Target, the SEFIR domain of human interleukin-17 receptor D: RPKVFLCYSSKDGQNHMNVVQCFAYFLQDFCGCEVALDLWEDFSLCREGQREWVIQKIHESQFIIVVCSKGMKYFVDKKNYKHKGGGRGSGKGELFLVAVSAIAEKLRQAKQSSSAALSKFIAVYFDYSCEGDVPGILDLSTKYRLMDNLPQLCS

Starting binder, a nanobody: QLQLVESGGGLVQAGGSMRLSCAASGSISNNLMGWHRQAPGKQRELVAAILGNGIRYDDSVKGRFTISRDNTKNTVYLQMNSLKVEDTAVYYCARVASSNGRFGRYWGQGTQVTVSS

Folding the sequences together gives this model.
Amino acid sequence: RPKVFLCYSSKDGQNHMNVVQCFAYFLQDFCGCEVALDLWEDFSLCREGQREWVIQKIHESQFIIVVCSKGMKYFVDKKNYKHKGGGRGSGKGELFLVAVSAIAEKLRQAKQSSSAALSKFIAVYFDYSCEGDVPGILDLSTKYRLMDNLPQLCS
Amino acid sequence: QLQLVESGGGLVQAGGSMRLSCAASGSISNNLMGWHRQAPGKQRELVAAILGNGIRYDDSVKGRFTISRDNTKNTVYLQMNSLKVEDTAVYYCARVASSNGRFGRYWGQGTQVTVSS
Repeated sequence: RPKVFLCYSSKDGQNHMNVVQCFAYFLQDFCGCEVALDLWEDFSLCREGQREWVIQKIHESQFIIVVCSKGMKYFVDKKNYKHKGGGRGSGKGELFLVAVSAIAEKLRQAKQSSSAALSKFIAVYFDYSCEGDVPGILDLSTKYRLMDNLPQLCS
Repeated sequence: QLQLVESGGGLVQAGGSMRLSCAASGSISNNLMGWHRQAPGKQRELVAAILGNGIRYDDSVKGRFTISRDNTKNTVYLQMNSLKVEDTAVYYCARVASSNGRFGRYWGQGTQVTVSS
């Protein structure tokens, strides 16, 4: 079963998180994927454990799907502007910012290596967002607009 | 609280047919719905899923089982034809939706399907 890590913004409201979860269940049911989603984890652990979990899942997953949204772009851009000292400076519950930083580094490495390595990274956005909501540091070559491309995504 | 009520299970001879029903509280038209089954000593596994016009079957049941929904009755069906002894399991209806502020997959009580040789 393909392992998939799902990166999303926790700052787009509850409806967005519900849509992300529905998408995660779709990937499991319709594509036969094993999806890593932090919403499904019990993070009673320290912050160090959550960060390590994210890094491990990004490493072990065959595909990385970034759910792009207005909140993701806003807070990624805000972090780059205000807090240059690392992920711990802006706030505790922002696990997606840790994930975006790790993904951006992996993407830079893949661009230096080969185009085949780039196929691991997929940007998606829902009808309440647009392609412009893809953060610039994640300039991904593979993009899908949901729900229009659901069958093609299950590759 | 979301409610899922399964019906239609029972005993049937191999080669026979059976239809399961799952009546849901509230509208299911935008929900990912499905049937899962759990045989003794095995893990619960997806049998069929439906979301909008999209339908997925497990390979072991393709061509024999048909999932459908009636959005006016908020009911999902599983038509099971050409039943085999290997289809013996508890069948669960599943609904992906929000309940009491928690989004997740919600399950019915299950209905036993027993296929005798």

The site is a helical surface where the target's Tyr25, Phe26 and Phe30 form an aromatic patch beside Asp29, with loops nearby. The binder's Leu32 lies against all three rings, and its Arg105 forms a salt bridge with the aspartate. Numbering is sequential along each chain and follows no antibody scheme. All structures and outcomes here are computed predictions, with no experimental test behind them.

## Candidate 1: CDR2 and CDR3

With Gly54Leu, Gly101Tyr and Phe103Ile, predicted binding is stronger than at the start. Where glycine only grazed the target's Phe30, Leu54 fits among its Phe23, Phe26, Leu146, Met147 and Leu150 in a shifted pose. Tyr101 reaches target Gln14, while Ile103 keeps Gln21 and Tyr25 but releases Asn18 and Cys22. Burying the leucine plausibly helps, although no mutation is isolated. This becomes the current lead.

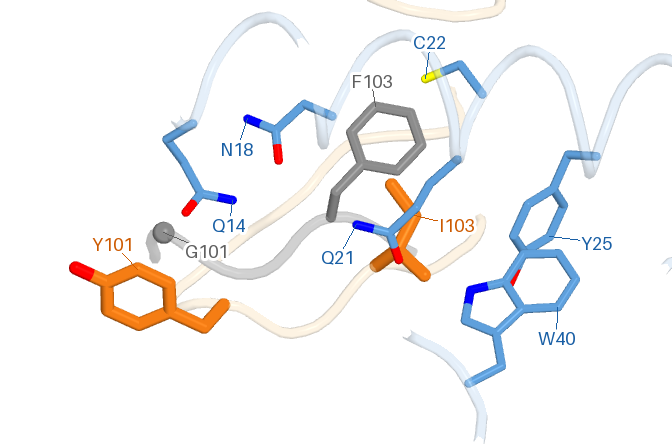
Phe103Ile and Gly101Tyr (old side chains gray, new orange) near target Gln14, Gln21 and Tyr25 (blue). Throughout, dashed lines are the polar contacts of just the one model drawn; the text follows the consensus of the predictions, so the two can differ.

## Candidate 2: positions 96 and 103

Val96Glu and Ile103Trp, in CDR3, make predicted binding slightly weaker and are set aside. Valine lay against target Cys22 and Tyr25; glutamate meets Phe30 and approaches Asp29, probably at the cost of charge repulsion. Trp103 keeps target Tyr25 and trades Gln21 for Cys22.

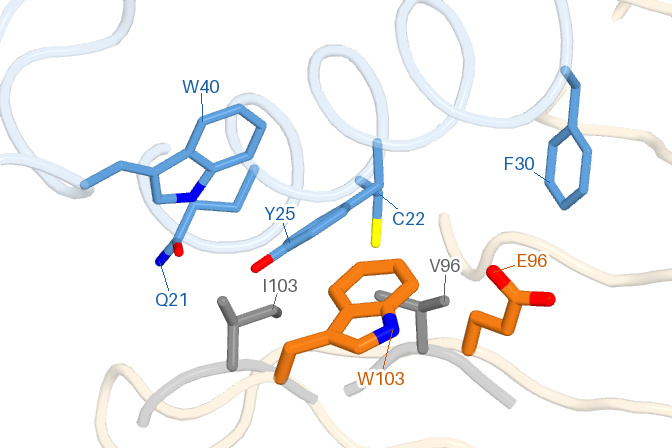
Val96Glu and Ile103Trp with target Cys22, Tyr25 and Phe30.

## Candidate 3: position 31

The CDR1 mutant Asn31Arg is predicted to bind more weakly, so the lead stands. Neither side chain does more than brush the target. The cost may be indirect: the pose moves, and the binder's Arg105 loses its salt bridge.

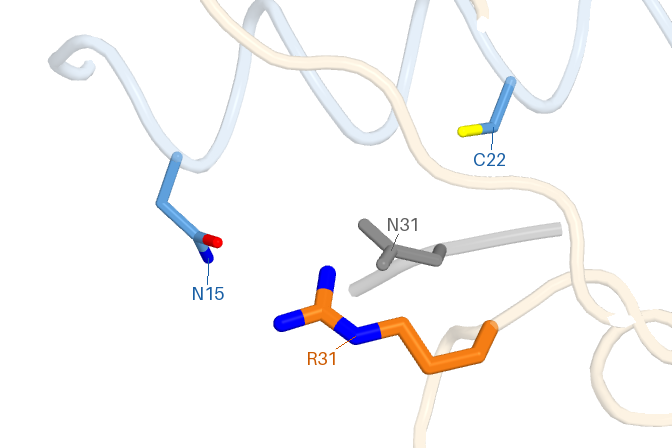
Asn31Arg with target Asn15 and Cys22.

## Candidate 4: positions 101 and 105

Tyr101Gly with Arg105Lys leaves predicted binding about the same, and neither is kept. Contact with target Gln14 disappears, while lysine preserves the bridge to Asp29. This suggests that the tyrosine is dispensable and either cation can serve.

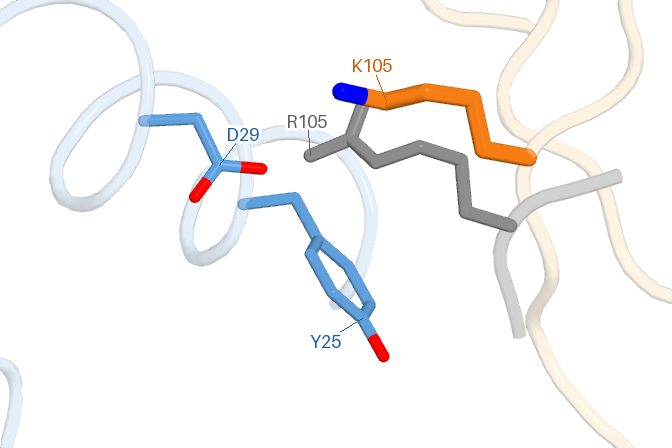
Arg105Lys beside target Tyr25 and Asp29.

## Candidate 5: position 56

Arg56Ile, in CDR2, hardly changes predicted binding and is not retained. As the binder repositions, isoleucine keeps target Phe26 but exchanges Phe30 for Leu150 and Pro151, apparently an even trade of nonpolar surfaces.

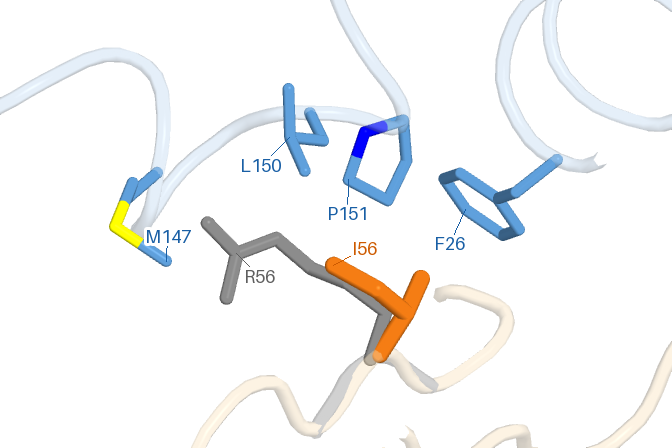
Arg56Ile near target Phe26, Leu150 and Pro151, with the old binder overlaid on the new pose.

## Candidate 6: tyrosine at 32

With Leu32Tyr in CDR1, predicted binding is weaker, and the mutation is dropped. Tyrosine retains leucine's contacts with target Cys22, Tyr25 and Phe26 and adds a hydrogen bond to Asp29. However, the binder's Leu51 and Leu54 both lose target Phe23, so the larger ring may disturb neighboring packing.

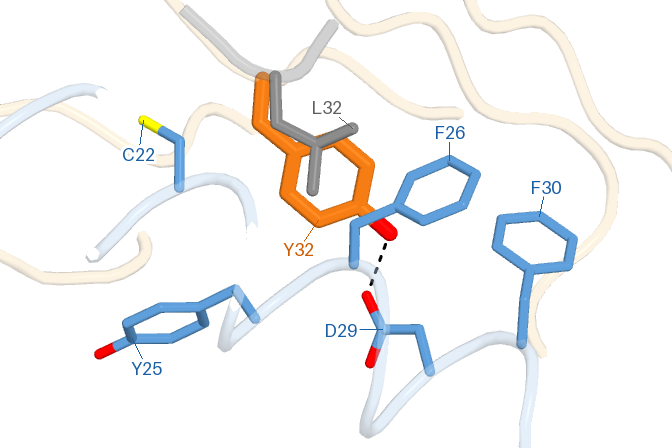
Leu32Tyr among target Cys22, Tyr25, Phe26 and Asp29.

## Candidate 7: isoleucine at 32

Leu32Ile is predicted to bind more tightly and becomes the current lead. The isomer adds target Phe30 to leucine's contacts, and the binder's Ser98 gains hydrogen bonds to target Asn18 and Gln21. Branching nearer the backbone seems to suit the aromatic patch in this setting.

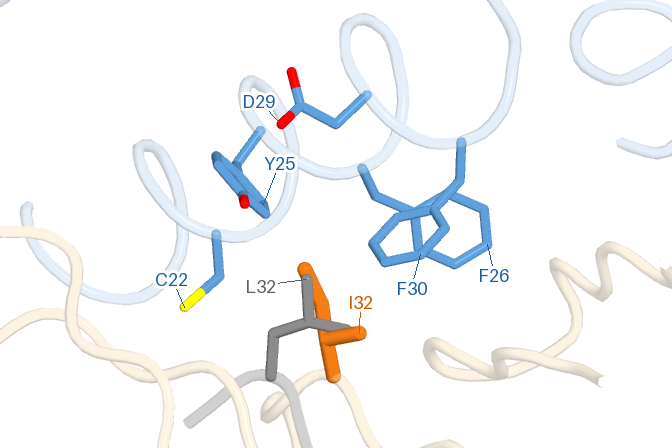
Leu32Ile against target Tyr25, Phe26 and Phe30.

## Candidate 8: position 55

Ile55Glu has essentially no effect on predicted binding, and the lead stays. Isoleucine only skimmed target Phe26, and glutamate finds no lasting partner, which probably explains why this CDR2 position tolerates a charge.

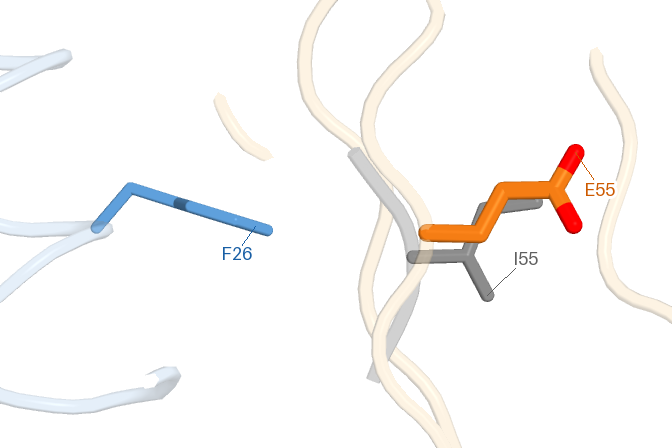
Ile55Glu with target Phe26.

## Candidate 9: position 53

With Asn53Ser, predicted binding is slightly stronger, and the mutation is carried forward. Asparagine hydrogen-bonded to the target backbone at Asp148; serine bonds to that of Leu146 and Met147 instead. The shorter polar side chain may sit more comfortably against this loop.

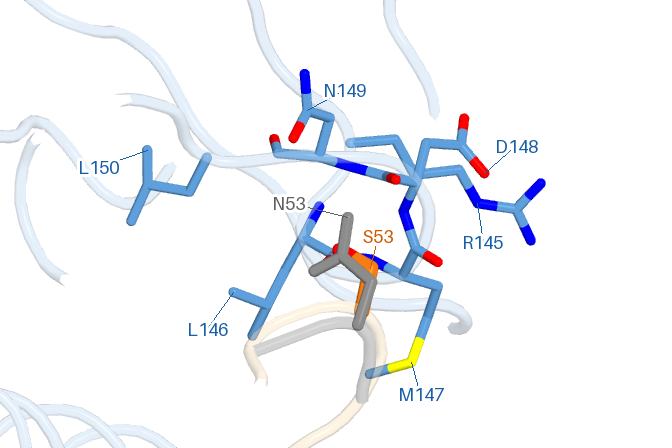
Asn53Ser beside target Leu146, Met147 and Asp148.

## Candidate 10: positions 32, 98 and 99

Together, Ile32Leu, Ser98Tyr and Ser99Ile leave predicted binding roughly level and are not adopted. Leu32 touches target Cys22 in place of Phe30. Tyr98 gives up serine's hydrogen bonds but leans on target Gln14 and Asn18, while Ile99 has no stable contact. Gains and losses may cancel in the altered pose.

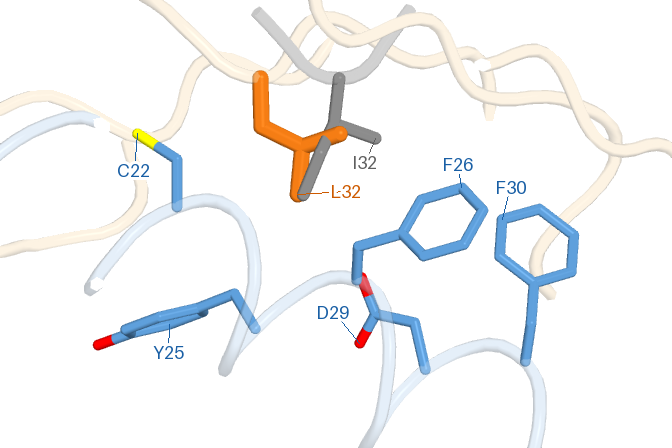
Ile32Leu with target Cys22, Tyr25, Phe26 and Phe30.

## Candidate 11: position 54

Leu54Ile is predicted to bind about as tightly as the current lead, which keeps leucine. Both isomers nestle against target Phe23, Phe26 and Leu150, suggesting that hydrophobic bulk matters more here than branching.

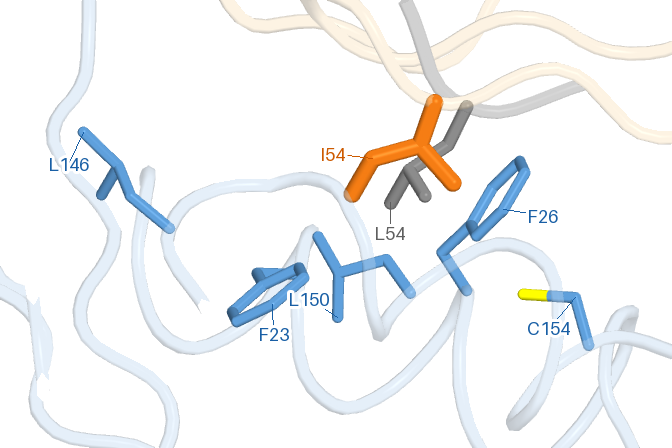
Leu54Ile among target Phe23, Phe26 and Leu150.

## Candidate 12: positions 32, 53 and 98

Combining Ile32Leu, Ser53Gly and Ser98Tyr weakens predicted binding, so the lead is unchanged. Leu32 again leaves target Phe30, and Tyr98 again forfeits hydrogen bonds. Gly53 also lacks serine's bonds to the backbone of target Leu146 and Met147. That loss may contribute, but its share cannot be separated.

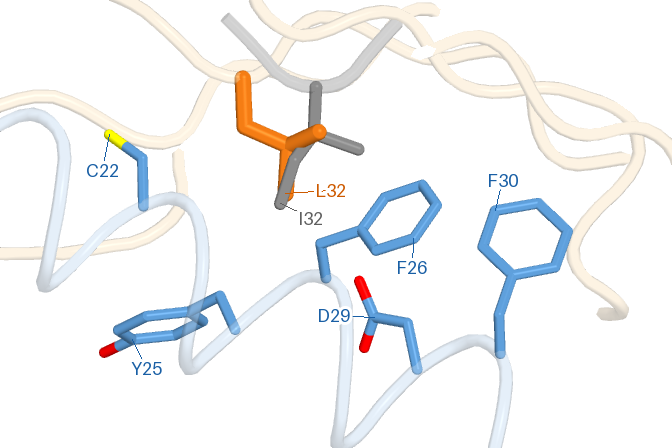
Ile32Leu near target Cys22, Phe26 and Phe30.

## Candidate 13: positions 52 and 99

Gly52Leu plus Ser99Glu gives weaker predicted binding, and the pair is set aside. Where glycine merely brushed target Met147, leucine reaches Phe126 and Leu146; Glu99 holds no contact. Meanwhile the binder's Leu54 loses target Leu150 and its Ser98 loses target Asn18, perhaps outweighing the new packing. Either mutation could be responsible.

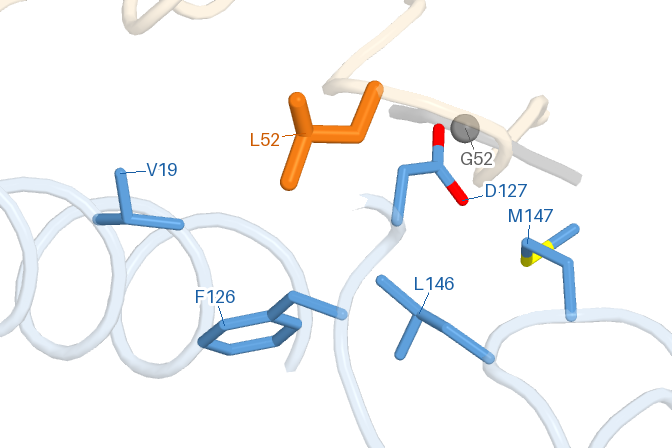
Gly52Leu with target Phe126, Leu146 and Met147.

## Candidate 14: leucine at 32

On its own, Ile32Leu is predicted to bind more weakly, so isoleucine stays. Leucine swaps target Phe30 for Cys22, the pose shifts, and the binder's Ala49 and Leu51 come away from target Phe26. Position 32 appears to influence how CDR2 is seated.

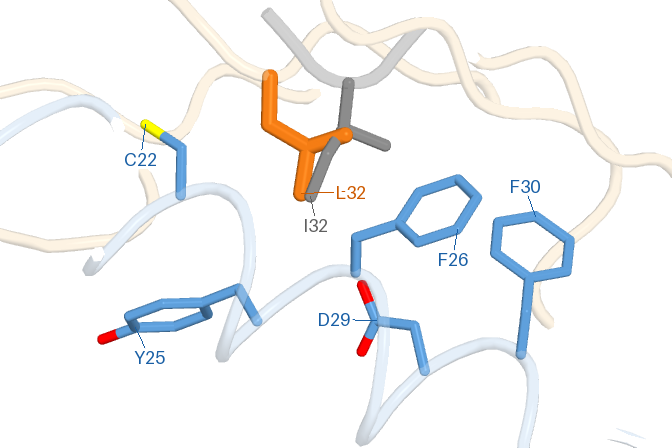
Ile32Leu beside target Cys22, Tyr25, Phe26 and Phe30.

## Candidate 15: positions 32 and 52

When Ile32Leu joins Gly52Leu, predicted binding is stronger, giving a new lead. Leu32 makes the same exchange as before, but Leu52 now rests on target Phe126, and the backbone of binder Ser53 hydrogen-bonds to target Asp127. Only Leu52 distinguishes this from candidate 14, so it helps when Leu32 is present. A reasonable inference is that the shifted pose lets the added side chain fit against the target loop.

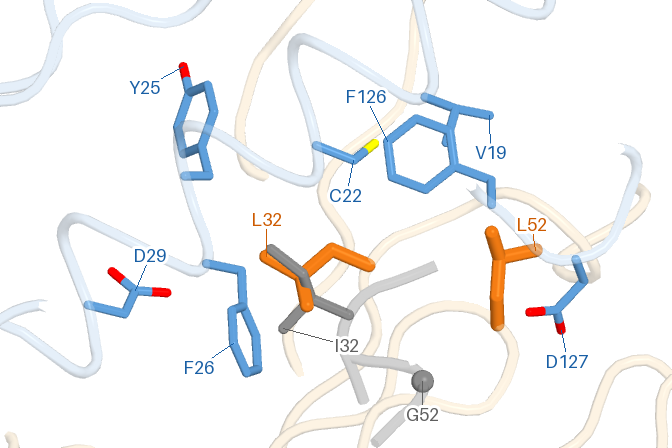
Ile32Leu and Gly52Leu with target Cys22, Tyr25, Phe126 and Asp127.

## Candidate 16: positions 29, 31 and 98

Ser29Ile, Asn31Asp and Ser98Tyr make little difference to predicted binding, and none is kept. Binder residue 29 stays clear of the target and residue 31 still only grazes its Cys22. Tyr98 makes fuller contact with target Asn18, without evident benefit.

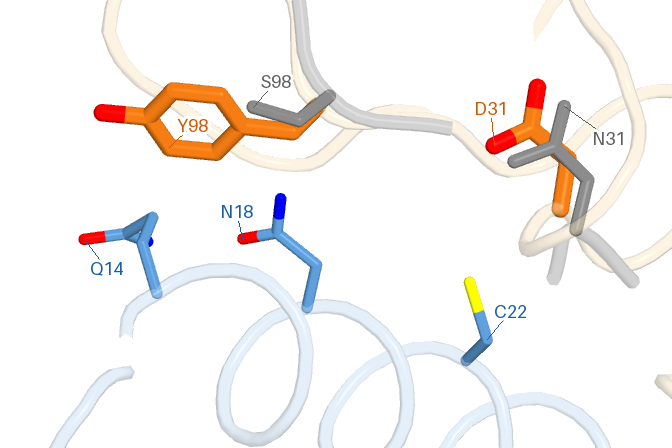
Ser98Tyr and Asn31Asp near target Gln14, Asn18 and Cys22.

## Candidate 17: positions 32 and 96

With Leu32Trp and Val96Ser, predicted binding is far weaker, and the lead stands. Both original residues touched target Cys22 and Tyr25. The mutant cannot be placed reliably, so its contacts are unknown. Tryptophan may crowd the helix while serine removes nonpolar surface.

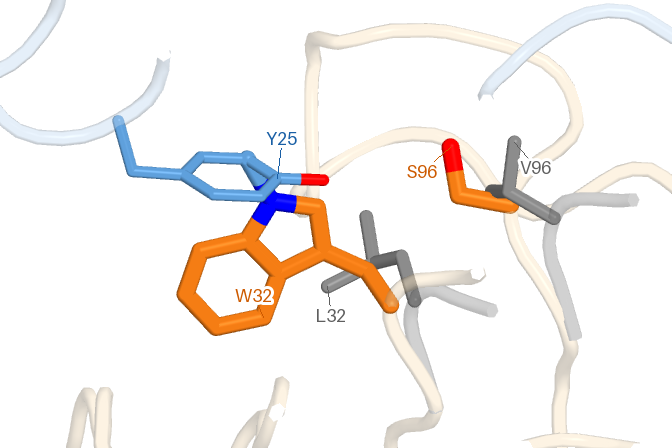
Leu32Trp and Val96Ser near target Tyr25, with the old binder overlaid on the new pose.

## Candidate 18: position 51

Leu51Ile is predicted to bind much more weakly and is rejected. Isoleucine keeps target Cys22 and Phe23 and even adds Phe26. Elsewhere, binder Leu32 loses target Cys22, and the Ser53 backbone loses its bond to target Asp127. Altered branching may strain CDR2, but the contacts do not explain so large a drop.

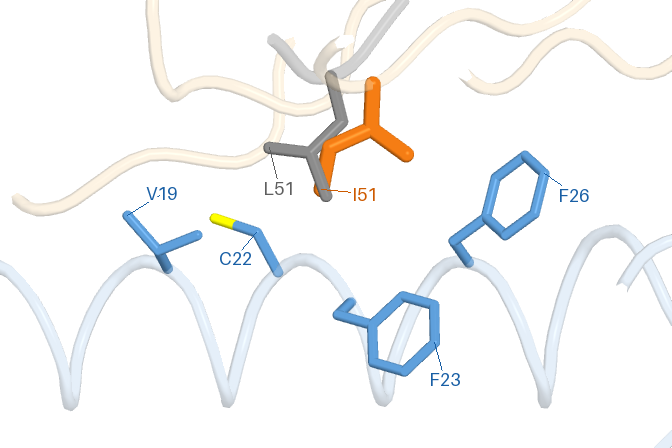
Leu51Ile with target Val19, Cys22, Phe23 and Phe26.

## What the target asks of a binder

The best design is candidate 15, predicted to bind far more tightly than the start through the combination of Gly52Leu, Asn53Ser, Gly54Leu, Gly101Tyr and Phe103Ile.

Its sequence: QLQLVESGGGLVQAGGSMRLSCAASGSISNNLMGWHRQAPGKQRELVAAILLSLIRYDDSVKGRFTISRDNTKNTVYLQMNSLKVEDTAVYYCARVASSNYRIGRYWGQGTQVTVSS

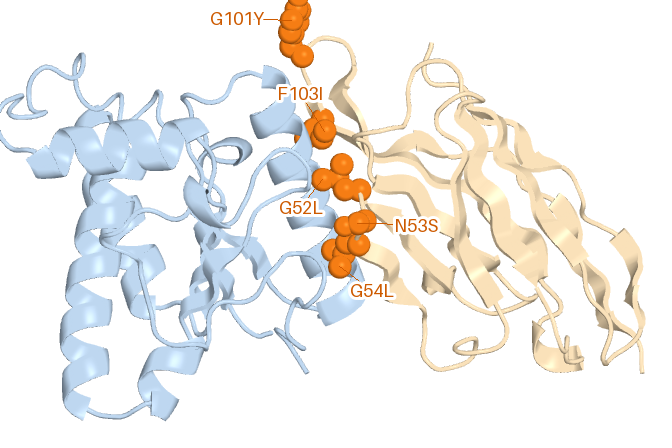
The final complex, with the target pale blue, the binder pale orange and side chains that differ from the start as orange spheres.

The predictions favor medium-sized aliphatic side chains over the target's helical face around Cys22, Phe23, Tyr25 and Phe26. The binder supplies them through Leu32, Leu51, Val96, Ile103 and either leucine or isoleucine at 54, while framework Leu46 and CDR2 Ala49 cover target Phe30. At the target's loops, the predictions favor binder Leu52 against Phe126 and a small hydrogen-bonding residue at 53 beside Asp127. Arginine or lysine at binder position 105 complements target Asp29.

Binder positions 32 and 52 are best chosen together: isoleucine at 32 is preferred with Gly52, but two leucines rank higher still. Positions 29, 55 and 101 appear permissive. The models disfavor aromatic bulk at 32, arginine at 31, isoleucine at 51 and, less certainly, an acidic or small polar residue at 96.